# Mutations in an antibody Fv against a macro domain-containing protein

Target, a macro domain-containing protein: MYKNQYGLEIHLIKGDITEVEADAIVNAANSYLQHGGGVAYTIVKKGGYVIQKESDEYVEKHGPVPVGEVAVTSAGKLKAKYVIHAVGPRYGIESEDKLESAISKSLLKADELSLTSIALPAISTGIYGYPYEICARVMANVLRNYKPVTLRKVIVCLYSQDAYDVFKEVFDSILKS

Starting Fv, with heavy (HC) and light (LC) chains each numbered sequentially: VH: QVQLVQSGAEVKKPGSSVKVSCKASGGSFEDSTFSWVRQAPGQGLEWMGWIAPLLGKINYAQKFQGRVIITADESSNTAYMELNSLKSEDTAVYYCAKTDPDTDLLDPGYFDFSLDIWGQGTMVTVSS VL: DIVLTQTPLSLPVSLGDQASISCRSSQSLLQFEFGNNFHWYLQKPGQSPKLLIYKISNRYSGVPDRFSGSGSGTDFTLKISRVEAEDLGVYFCSQSVQFPTITFGAGTKLELK

The predicted pose of the binder on its target:
Amino acid sequence: MYKNQYGLEIHLIKGDITEVEADAIVNAANSYLQHGGGVAYTIVKKGGYVIQKESDEYVEKHGPVPVGEVAVTSAGKLKAKYVIHAVGPRYGIESEDKLESAISKSLLKADELSLTSIALPAISTGIYGYPYEICARVMANVLRNYKPVTLRKVIVCLYSQDAYDVFKEVFDSILKS
Amino acid sequence: QVQLVQSGAEVKKPGSSVKVSCKASGGSFEDSTFSWVRQAPGQGLEWMGWIAPLLGKINYAQKFQGRVIITADESSNTAYMELNSLKSEDTAVYYCAKTDPDTDLLDPGYFDFSLDIWGQGTMVTVSS
Amino acid sequence: DIVLTQTPLSLPVSLGDQASISCRSSQSLLQFEFGNNFHWYLQKPGQSPKLLIYKISNRYSGVPDRFSGSGSGTDFTLKISRVEAEDLGVYFCSQSVQFPTITFGAGTKLELK
């Protein structure tokens, strides 16, 4: 467990983010919010069709979610009030400034919704190709400097042992000193 | 073992409708995306539409929009394709095929439409 | 919309030959979020199509290692290192990078000389 200079608690866990209890769960989303596979599919399967329906309504009204931006839906049956759909960059195509933006805007959105906790995955590290070390470093720097309003706890949830080990090493370096 | 079994061949008159069934066995029906692809005699493959029951999504190829209705009945594990206002150029073998989602929790997900299991096909002949 | 152009449309071979089939995309697939959603199918005479290669280069279960897929951007290739009689039929490329659309190439018929 870590704590930033503003008292924000940061917890690193290994597990399935769709089973985490938090006020918001962050989805690693594509720009069209088409949750056809990966963590996005599992979020809809466990949370229910309402998440995909609201995603479709969002894109119909606002257009595709730009890289580095977020959209919000209800969370259906998930142990959360909201899903925050964050669109991360593709490695080698969009810059890591967009990864920073996706993470920080997820935290900002949680504060706008007056939430106390949020669960984050390793955004952009699957098919989008960002190395775990880069994602962990960008996320740790955002979390170190984030001044919460209502947010008190961030749960960083990694599915694989490999991801967990890399994140722990980077978080120990950036957040514990 | 996953299988898709389609309804039998049909002979139809122009202007009528056909409804082809595709019964899935040996897998999770609600998790799958079911695609309909047709092949006119001596021709290539033509996508018609797909349904993803869990996601509540149905999409049609623009060429068939307004003439095709794709549905799914989860209680019978059966997908259906209905084609209305039949013309002679609709004479084809109609295939159902399925894709299961990738459930790797690390990836931002998308539809990959690798059609890995195909039904046997249903010949629909449209003639007067 | 993306158009897939296969060449050749007919490929006469002798058994044991190497064979190479091209599929060209009208747009680079690299510009799409999931640009590796490109697949190859084989349809043997009188049969349904069967998945052969998925996501550019991955052999589907039961597909012999004499089949290989490669490519990036606009240019994709299916190779057969030594053609066998069971490989005869029509090969189709397919893409699904542009939601919700699935498109196929016109097919390449692999046939005996």
């Amino acid at each position: 467990m870590y704590k930033n200079q503003y008292g924000l608690e940061i917890h690193l866990i290994k597990g399935d983010i769709t089973e985490v209890e938090a006020d918001a769960i962050v989805n690693a989303a594509n720009s069209y919010l088409q949750h056809g596979g990966g963590v996005a599919y599992t979020i809809v399967k466990k949370g229910g069709y309402v998440i995909q329906k609201e995603s479709d309504e969002y894109v119909e009204k606002h257009g595709p979610v730009p890289v580095g931006e977020v959209a919000v839906t209800s969370a259906g049956k998930l142990k959360a009030k909201y899903v925050i759909h964050a669109v991360g960059p593709r490695y080698g195509i969009e810059s890591e400034d967009k990864l920073e933006s996706a993470i920080s805007k997820s935290l900002l959105k949680a504060d706008e919704l007056s939430l106390t906790s949020i669960a984050l995955p390793a955004i952009s590290t699957g098919i989008y190709g960002y190395p775990y070390e880069i994602c962990a470093r960008v996320m740790a720097n955002v979390l170190r400097n984030y001044k919460p309003v209502t947010l008190r706890k961030v749960i960083v949830c990694l599915y694989s042992q490999d991801a967990y080990d890399v994140f722990k090493e980077v978080f120990d370096s950036i957040l514990k000193s | 073992q996953v299988q898709l079994v389609q309804s039998g061949a049909e002979v139809k008159k122009p202007g009528s409708s056909v409804k082809v069934s595709c019964k899935a066995s040996g897998g999770s029906f609600e998790d799958s995306t079911f695609s309909w692809v047709r092949q006119a005699p001596g021709q290539g493959l033509e996508w018609m539409g797909w349904i993803a029951p869990l996601l509540g999504k149905i999409n049609y190829a623009q060429k068939f929009q307004g003439r095709v209705i794709i549905t799914a009945d989860e209680s019978s594990n059966t997908a259906y394709m209905e084609l209305n206002s039949l013309k002679s150029e609709d004479t084809a073998v109609y295939y159902c095929a399925k894709t299961d989602p990738d459930t790797d929790l690390l990836d931002p997900g998308y539809f990959d439409f690798s059609l890995d299991i195909w039904g046997q096909g249903t010949m629909v002949t449209v003639s007067s | 919309d993306i158009v897939l152009t296969q060449t050749p449309l007919s490929l006469p071979v002798s058994l044991g030959d190497q064979a190479s089939i091209s599929c060209r995309s009208s747009q680079s697939l690299l510009q799409f979020e999931f640009g590796n959603n490109f697949h190859w199918y084989l349809q043997k005479p009188g049969q349904s199509p069967k998945l052969l290669i998925y996501k550019i280069s991955n052999r589907y279960s039961g597909v012999p290692d004499r089949f290989s897929g490669s490519g990036s951007g606009t240019d994709f290739t299916l190779k057969i290192s030594r053609v066998e009689a069971e490989d005869l039929g029509v090969y189709f490329c397919s893409q699904s990078v542009q939601f919700p659309t699935i498109t196929f190439g016109a097919g390449t018929k692999l046939e005996l000389k």

All structures and binding outcomes here come from computed models of the complex, and none is measured.

Mutant 1 changes HC leucine 55 to arginine and HC tyrosine 110 to tryptophan. The leucine lies against target Tyr41 and Val44, and the tyrosine against target Asn30. With these mutations, the Fv likely ranks below the starting design as a binder. The tryptophan keeps the Asn30 contact, but the arginine shifts to target Gly36 and Gln52. Losing nonpolar contact with the Tyr41 helix may contribute.

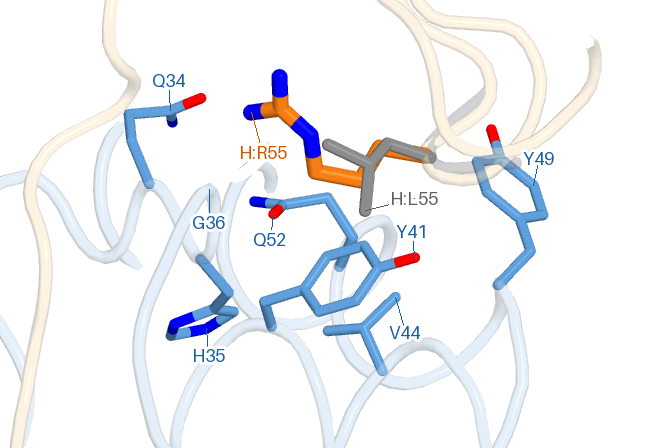
HC leucine 55 to arginine near target Tyr41, Val44 and Gln52, with the old side chain gray, the new one orange and the target blue. Each close-up shows one of several predicted models, with close polar atoms joined by dashes; some don't hold up in repeat predictions, and the text doesn't count them.

Mutant 2 changes HC aspartate 102 to leucine and HC leucine 105 to arginine. The aspartate shares a backbone hydrogen bond with target Gly38, and Leu105 touches target Asp16, Val39, Thr42 and Tyr159. Relative to the starting design, the pair seems to disfavor complex formation. The arginine forms a salt bridge with Asp16, but the Gly38 bond disappears. The added charge pair may not repay a disturbed CDR-H3 backbone.

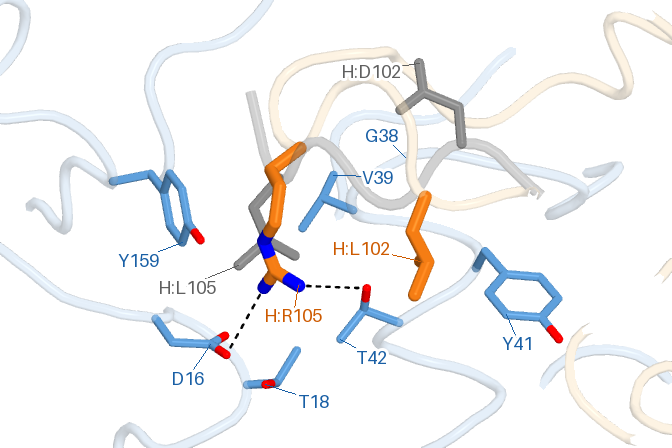
HC aspartate 102 to leucine and leucine 105 to arginine, with target Asp16, Gly38, Val39 and Tyr159.

Mutant 3 changes HC leucine 54 to arginine and HC aspartate 104 to leucine. Leu54 rests on target Tyr41 and Lys45, while the aspartate grazes target Gly38 and Val39. Judged against the starting design, these mutations confer no clear change in predicted binding. The arginine keeps both contacts, perhaps through its aliphatic stem, despite the like charge of Lys45. The new leucine makes no lasting contact.

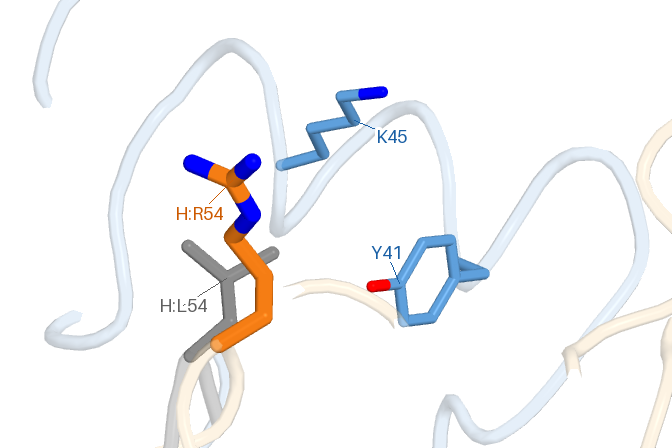
HC leucine 54 to arginine beside target Tyr41 and Lys45.

Mutant 4 changes HC aspartate 104 to valine and LC phenylalanine 99 to glutamine. The aspartate again only brushes the target, whereas the phenylalanine, in CDR-L3, touches target Gln34. The predicted outcome is looser binding than the starting design. The valine stays peripheral, and the glutamine loses the Gln34 contact. Since position 104 tolerates leucine in mutant 3, the missing aromatic ring is the likelier cause.

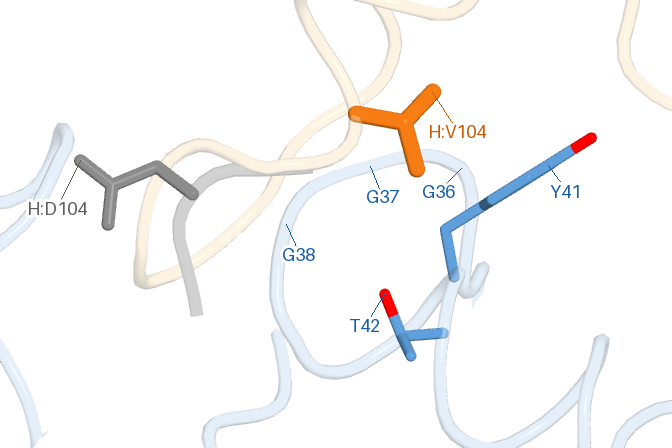
HC aspartate 104 to valine near target Gly38, Tyr41 and Thr42, with the old binder laid onto the new pose.

Mutant 5 changes HC glycine 56 to arginine and HC leucine 105 to proline. The glycine has no stable contact, and the leucine touches target Asp16, Val39, Thr42 and Tyr159. With both mutations, the Fv likely ranks above the starting design, and both are carried forward. The arginine reaches target Tyr49, while the proline retains only Tyr159. The gain could reflect a wider CDR-H2 footprint, a stiffer CDR-H3, or both.

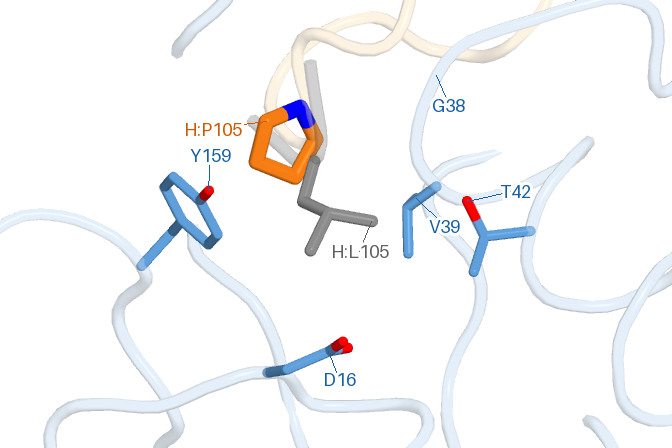
HC leucine 105 to proline among target Asp16, Val39, Thr42 and Tyr159.

Mutant 6 changes HC aspartate 107 to glutamate and LC phenylalanine 32 to valine. The aspartate hydrogen-bonds to the backbone of target Ile127, and the phenylalanine's backbone bonds to target Arg90. Relative to the best design so far, the pair seems to leave complex formation unaffected and is not kept. Both bonds survive, plausibly because glutamate preserves the carboxylate and the Arg90 bond needs no ring.

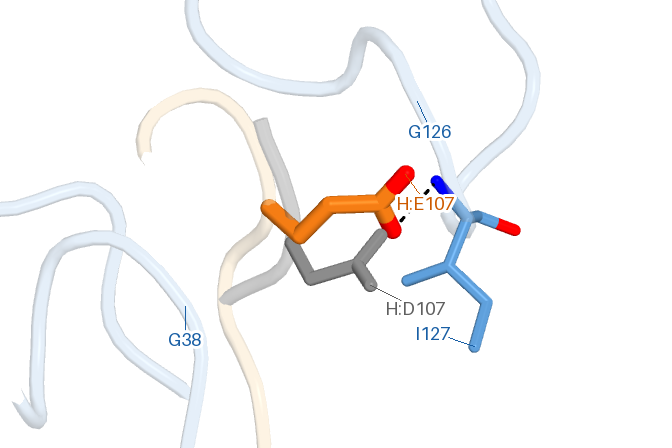
HC aspartate 107 to glutamate beside target Gly126 and Ile127.

Mutant 7 changes HC leucine 55 to proline and LC phenylalanine 99 to isoleucine. The leucine now touches target Val44 and Gln52, and the phenylalanine target Gln34. Judged against the best design so far, these mutations diminish predicted binding. The proline keeps only Gln52, and the isoleucine trades Gln34 for target Tyr32. Together with mutants 1 and 4, this suggests that both original side chains fit their sites well, though neither is tested alone.

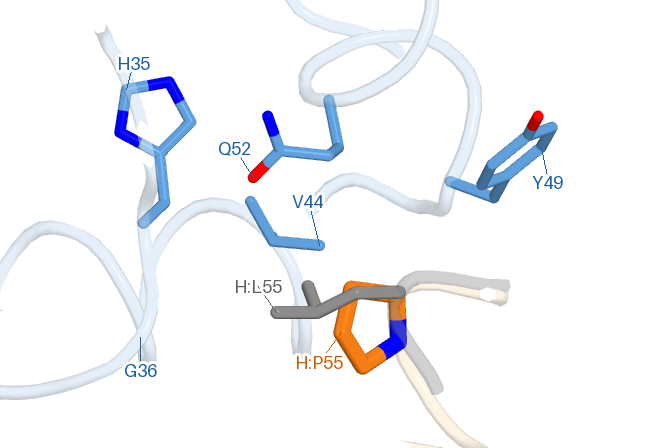
HC leucine 55 to proline near target Val44 and Gln52.

Mutant 8 changes HC leucine 106 to aspartate and HC aspartate 107 to serine. The leucine touches target Tyr132 and shares a backbone bond with target Gly126, while the aspartate bonds to the backbone of target Ile127. Binding is likely tighter than in the best design so far, and both mutations are retained. HC Asp106 hydrogen-bonds to target Ser160 and the backbone of Tyr159. The serine keeps the Ile127 bond and adds a backbone bond with target Val39. These loops appear to suit short polar side chains, and the shifted carboxylate may find better partners.

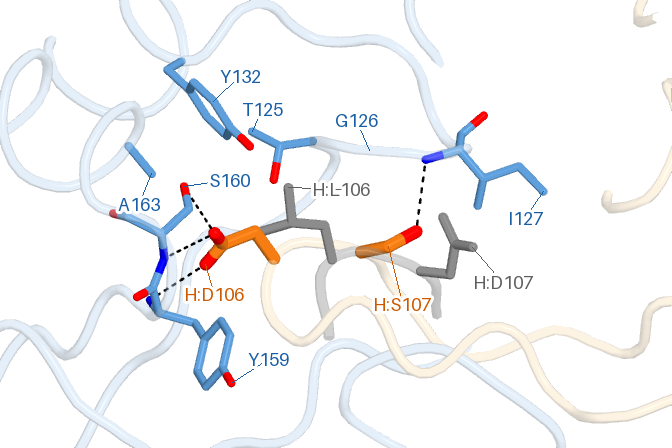
HC leucine 106 to aspartate and aspartate 107 to serine, with target Ile127, Tyr132, Tyr159 and Ser160.

Mutant 9 changes HC serine 107 to leucine and HC phenylalanine 111 to serine. Ser107 bonds to target Val39 and Ile127, and the phenylalanine covers target Gln34 and Gly36. With these mutations, the Fv likely ranks far below the best design so far. The leucine cannot make the side-chain bond to Ile127 that aspartate, glutamate and serine all supply, and the new serine scarcely reaches the target. Either loss could underlie the large drop.

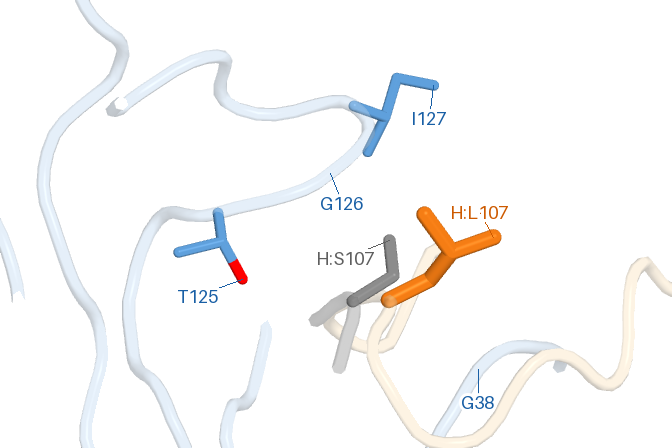
HC serine 107 to leucine beside target Gly126 and Ile127.

Mutant 10 changes HC glycine 109 to tyrosine and HC tyrosine 110 to serine. The glycine's backbone bonds to target Ala28 and Asn30, while the tyrosine touches target Ile127 and shares a backbone bond with Gly37. Relative to the best design so far, the pair seems to disfavor complex formation. All three bonds vanish, and the new tyrosine meets target Gln34 instead. Glycine probably permits a close backbone approach that a bulky residue prevents, although the lost ring at 110 may also matter.

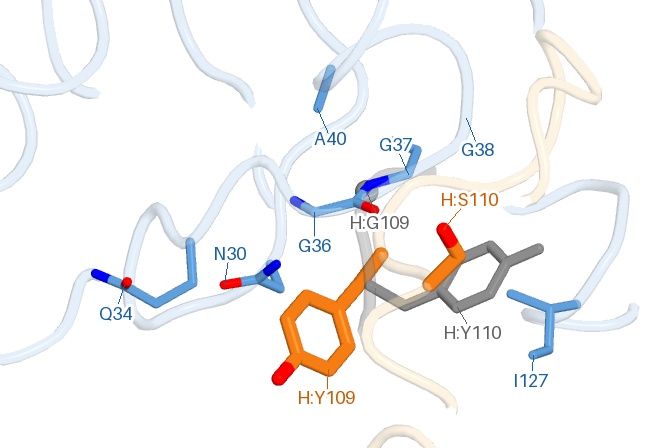
HC glycine 109 to tyrosine and tyrosine 110 to serine, with target Asn30, Gln34, Gly37 and Ile127.

Mutant 11 changes HC aspartate 31 to tyrosine and HC phenylalanine 111 to tyrosine. The aspartate hydrogen-bonds to target Tyr41 and pairs with target Lys45, and the phenylalanine lies over target Gln34 and Gly36. Judged against the best design so far, predicted binding is essentially unchanged, and neither mutation is kept. HC Tyr31 replaces the salt bridge with packing against Lys45, and HC Tyr111 preserves both contacts. The salt bridge thus seems replaceable, and either ring appears to serve at 111.

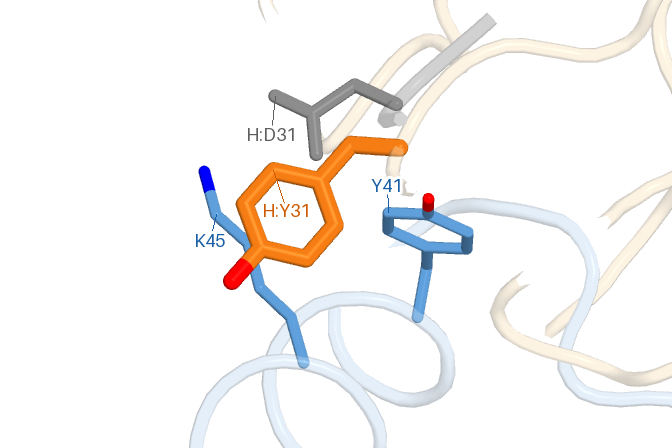
HC aspartate 31 to tyrosine beside target Tyr41 and Lys45.

Mutant 12 changes HC leucine 54 to phenylalanine and LC valine 97 to alanine. The leucine touches target Tyr41 and Lys45, whereas the valine has no steady partner. The predicted outcome is tighter binding than the best design so far, and both mutations are carried forward. The phenylalanine adds target Val44, and HC Glu30 gains a salt bridge with Lys45. Fuller coverage of the helix is a plausible cause, though the alanine, also out of contact, could act indirectly.

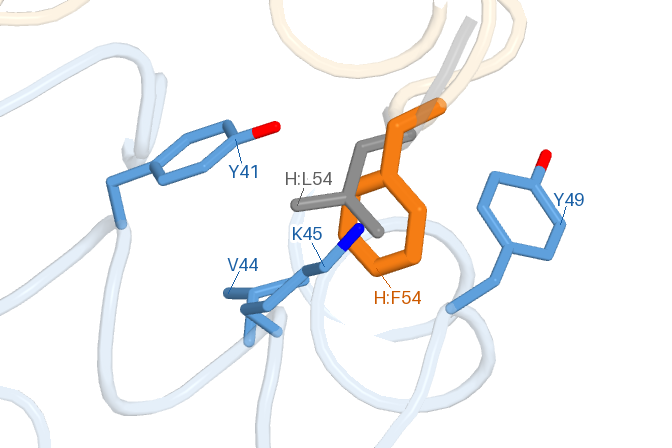
HC leucine 54 to phenylalanine against target Tyr41, Val44 and Lys45.

Mutant 13 changes HC tyrosine 110 to histidine and LC leucine 30 to isoleucine. The tyrosine contacts target Gly37 and Ile127, and the leucine's backbone bonds to target Arg90. With these mutations, the Fv likely ranks alongside the best design so far, which stays unchanged. All these contacts persist, and the isoleucine adds target Ile93 without evident benefit. A smaller ring appears sufficient at 110.

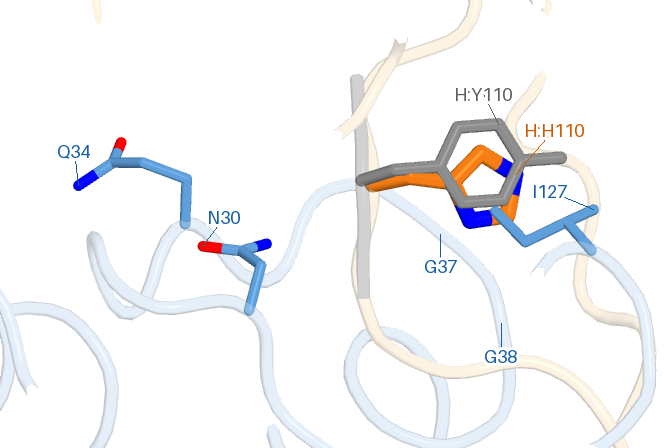
HC tyrosine 110 to histidine near target Gly37 and Ile127.

Mutant 14 changes HC phenylalanine 54 to leucine and HC proline 101 to leucine. The phenylalanine spans target Tyr41, Val44 and Lys45, and the proline also touches Tyr41. Relative to the best design so far, the pair seems to disfavor complex formation. Both leucines touch Tyr41, but position 54 no longer reaches Val44. This fits a benefit from the ring, although removing the proline may also loosen CDR-H3.

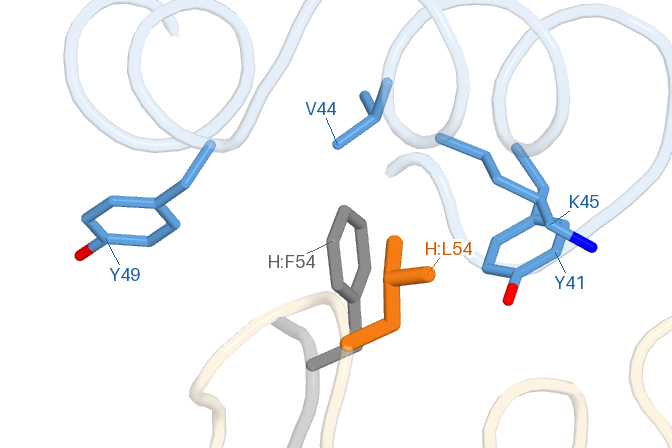
HC phenylalanine 54 to leucine against target Tyr41, Val44 and Lys45.

Mutant 15 changes HC phenylalanine 54 to valine and HC proline 105 to valine. The phenylalanine covers the same three helix residues, and the proline touches target Tyr159. Judged against the best design so far, these mutations weaken predicted binding. Position 54 again loses Val44. HC Val105 keeps Tyr159, but its neighbors lose backbone bonds to target Val39 and Gly126, hinting that proline helps shape the loop.

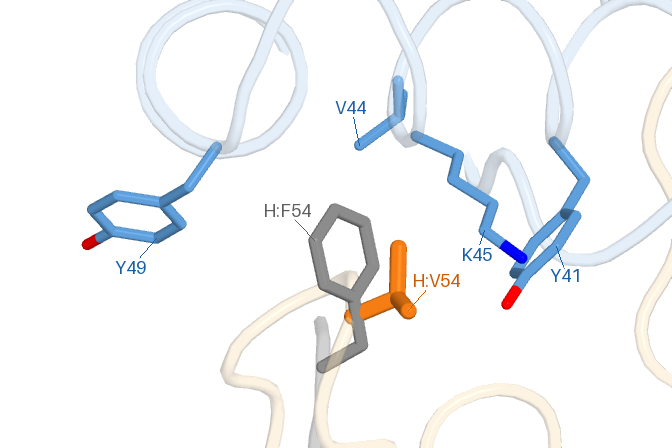
HC phenylalanine 54 to valine against target Tyr41, Val44 and Lys45.

The best design overall is mutant 12, which carries HC Phe54, Arg56, Pro105, Asp106 and Ser107, and LC Ala97. It is predicted to bind far better than the starting design, and its interface is modelled with confidence.

Final design: VH: QVQLVQSGAEVKKPGSSVKVSCKASGGSFEDSTFSWVRQAPGQGLEWMGWIAPFLRKINYAQKFQGRVIITADESSNTAYMELNSLKSEDTAVYYCAKTDPDTDPDSPGYFDFSLDIWGQGTMVTVSS VL: DIVLTQTPLSLPVSLGDQASISCRSSQSLLQFEFGNNFHWYLQKPGQSPKLLIYKISNRYSGVPDRFSGSGSGTDFTLKISRVEAEDLGVYFCSQSAQFPTITFGAGTKLELK

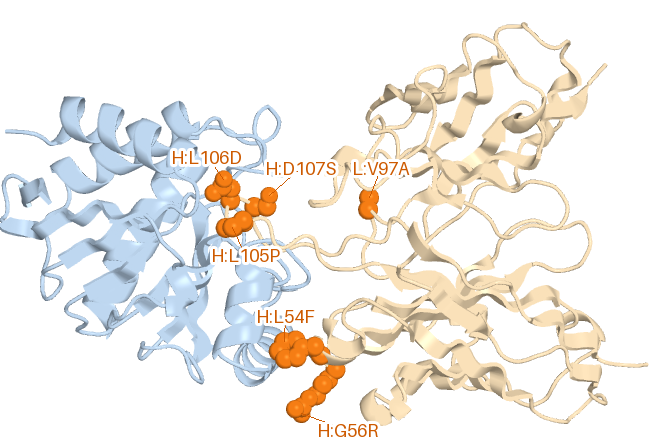
The final complex, with the target pale blue, the binder pale orange and side chains that differ from the start as orange spheres.

Because every mutation comes paired with another, preferences at single positions remain inferences. The predictions favor a CDR-H3 whose backbone hydrogen-bonds to target Ala28, Asn30, Gly37 to Val39, Thr125 and Gly126. That loop fares best with proline at HC 101 and 105, aspartate at 102 and 106, a polar side chain at 107 to bond with target Ile127, glycine at 109, and single aromatic rings at 110 and 111. On the target helix bearing Tyr41, Val44 and Lys45, the predictions favor phenylalanine at HC 54 and leucine at 55, with arginine at 56 reaching target Tyr49. Phenylalanine at LC 99 appears to suit target Gln34.

The predictions argue against a nonpolar residue at HC 107, bulk at 109, serine at 110 or 111, and replacing HC Leu55 or LC Phe99. They also suggest that an added salt bridge is not worth the loss of the loop's backbone fit.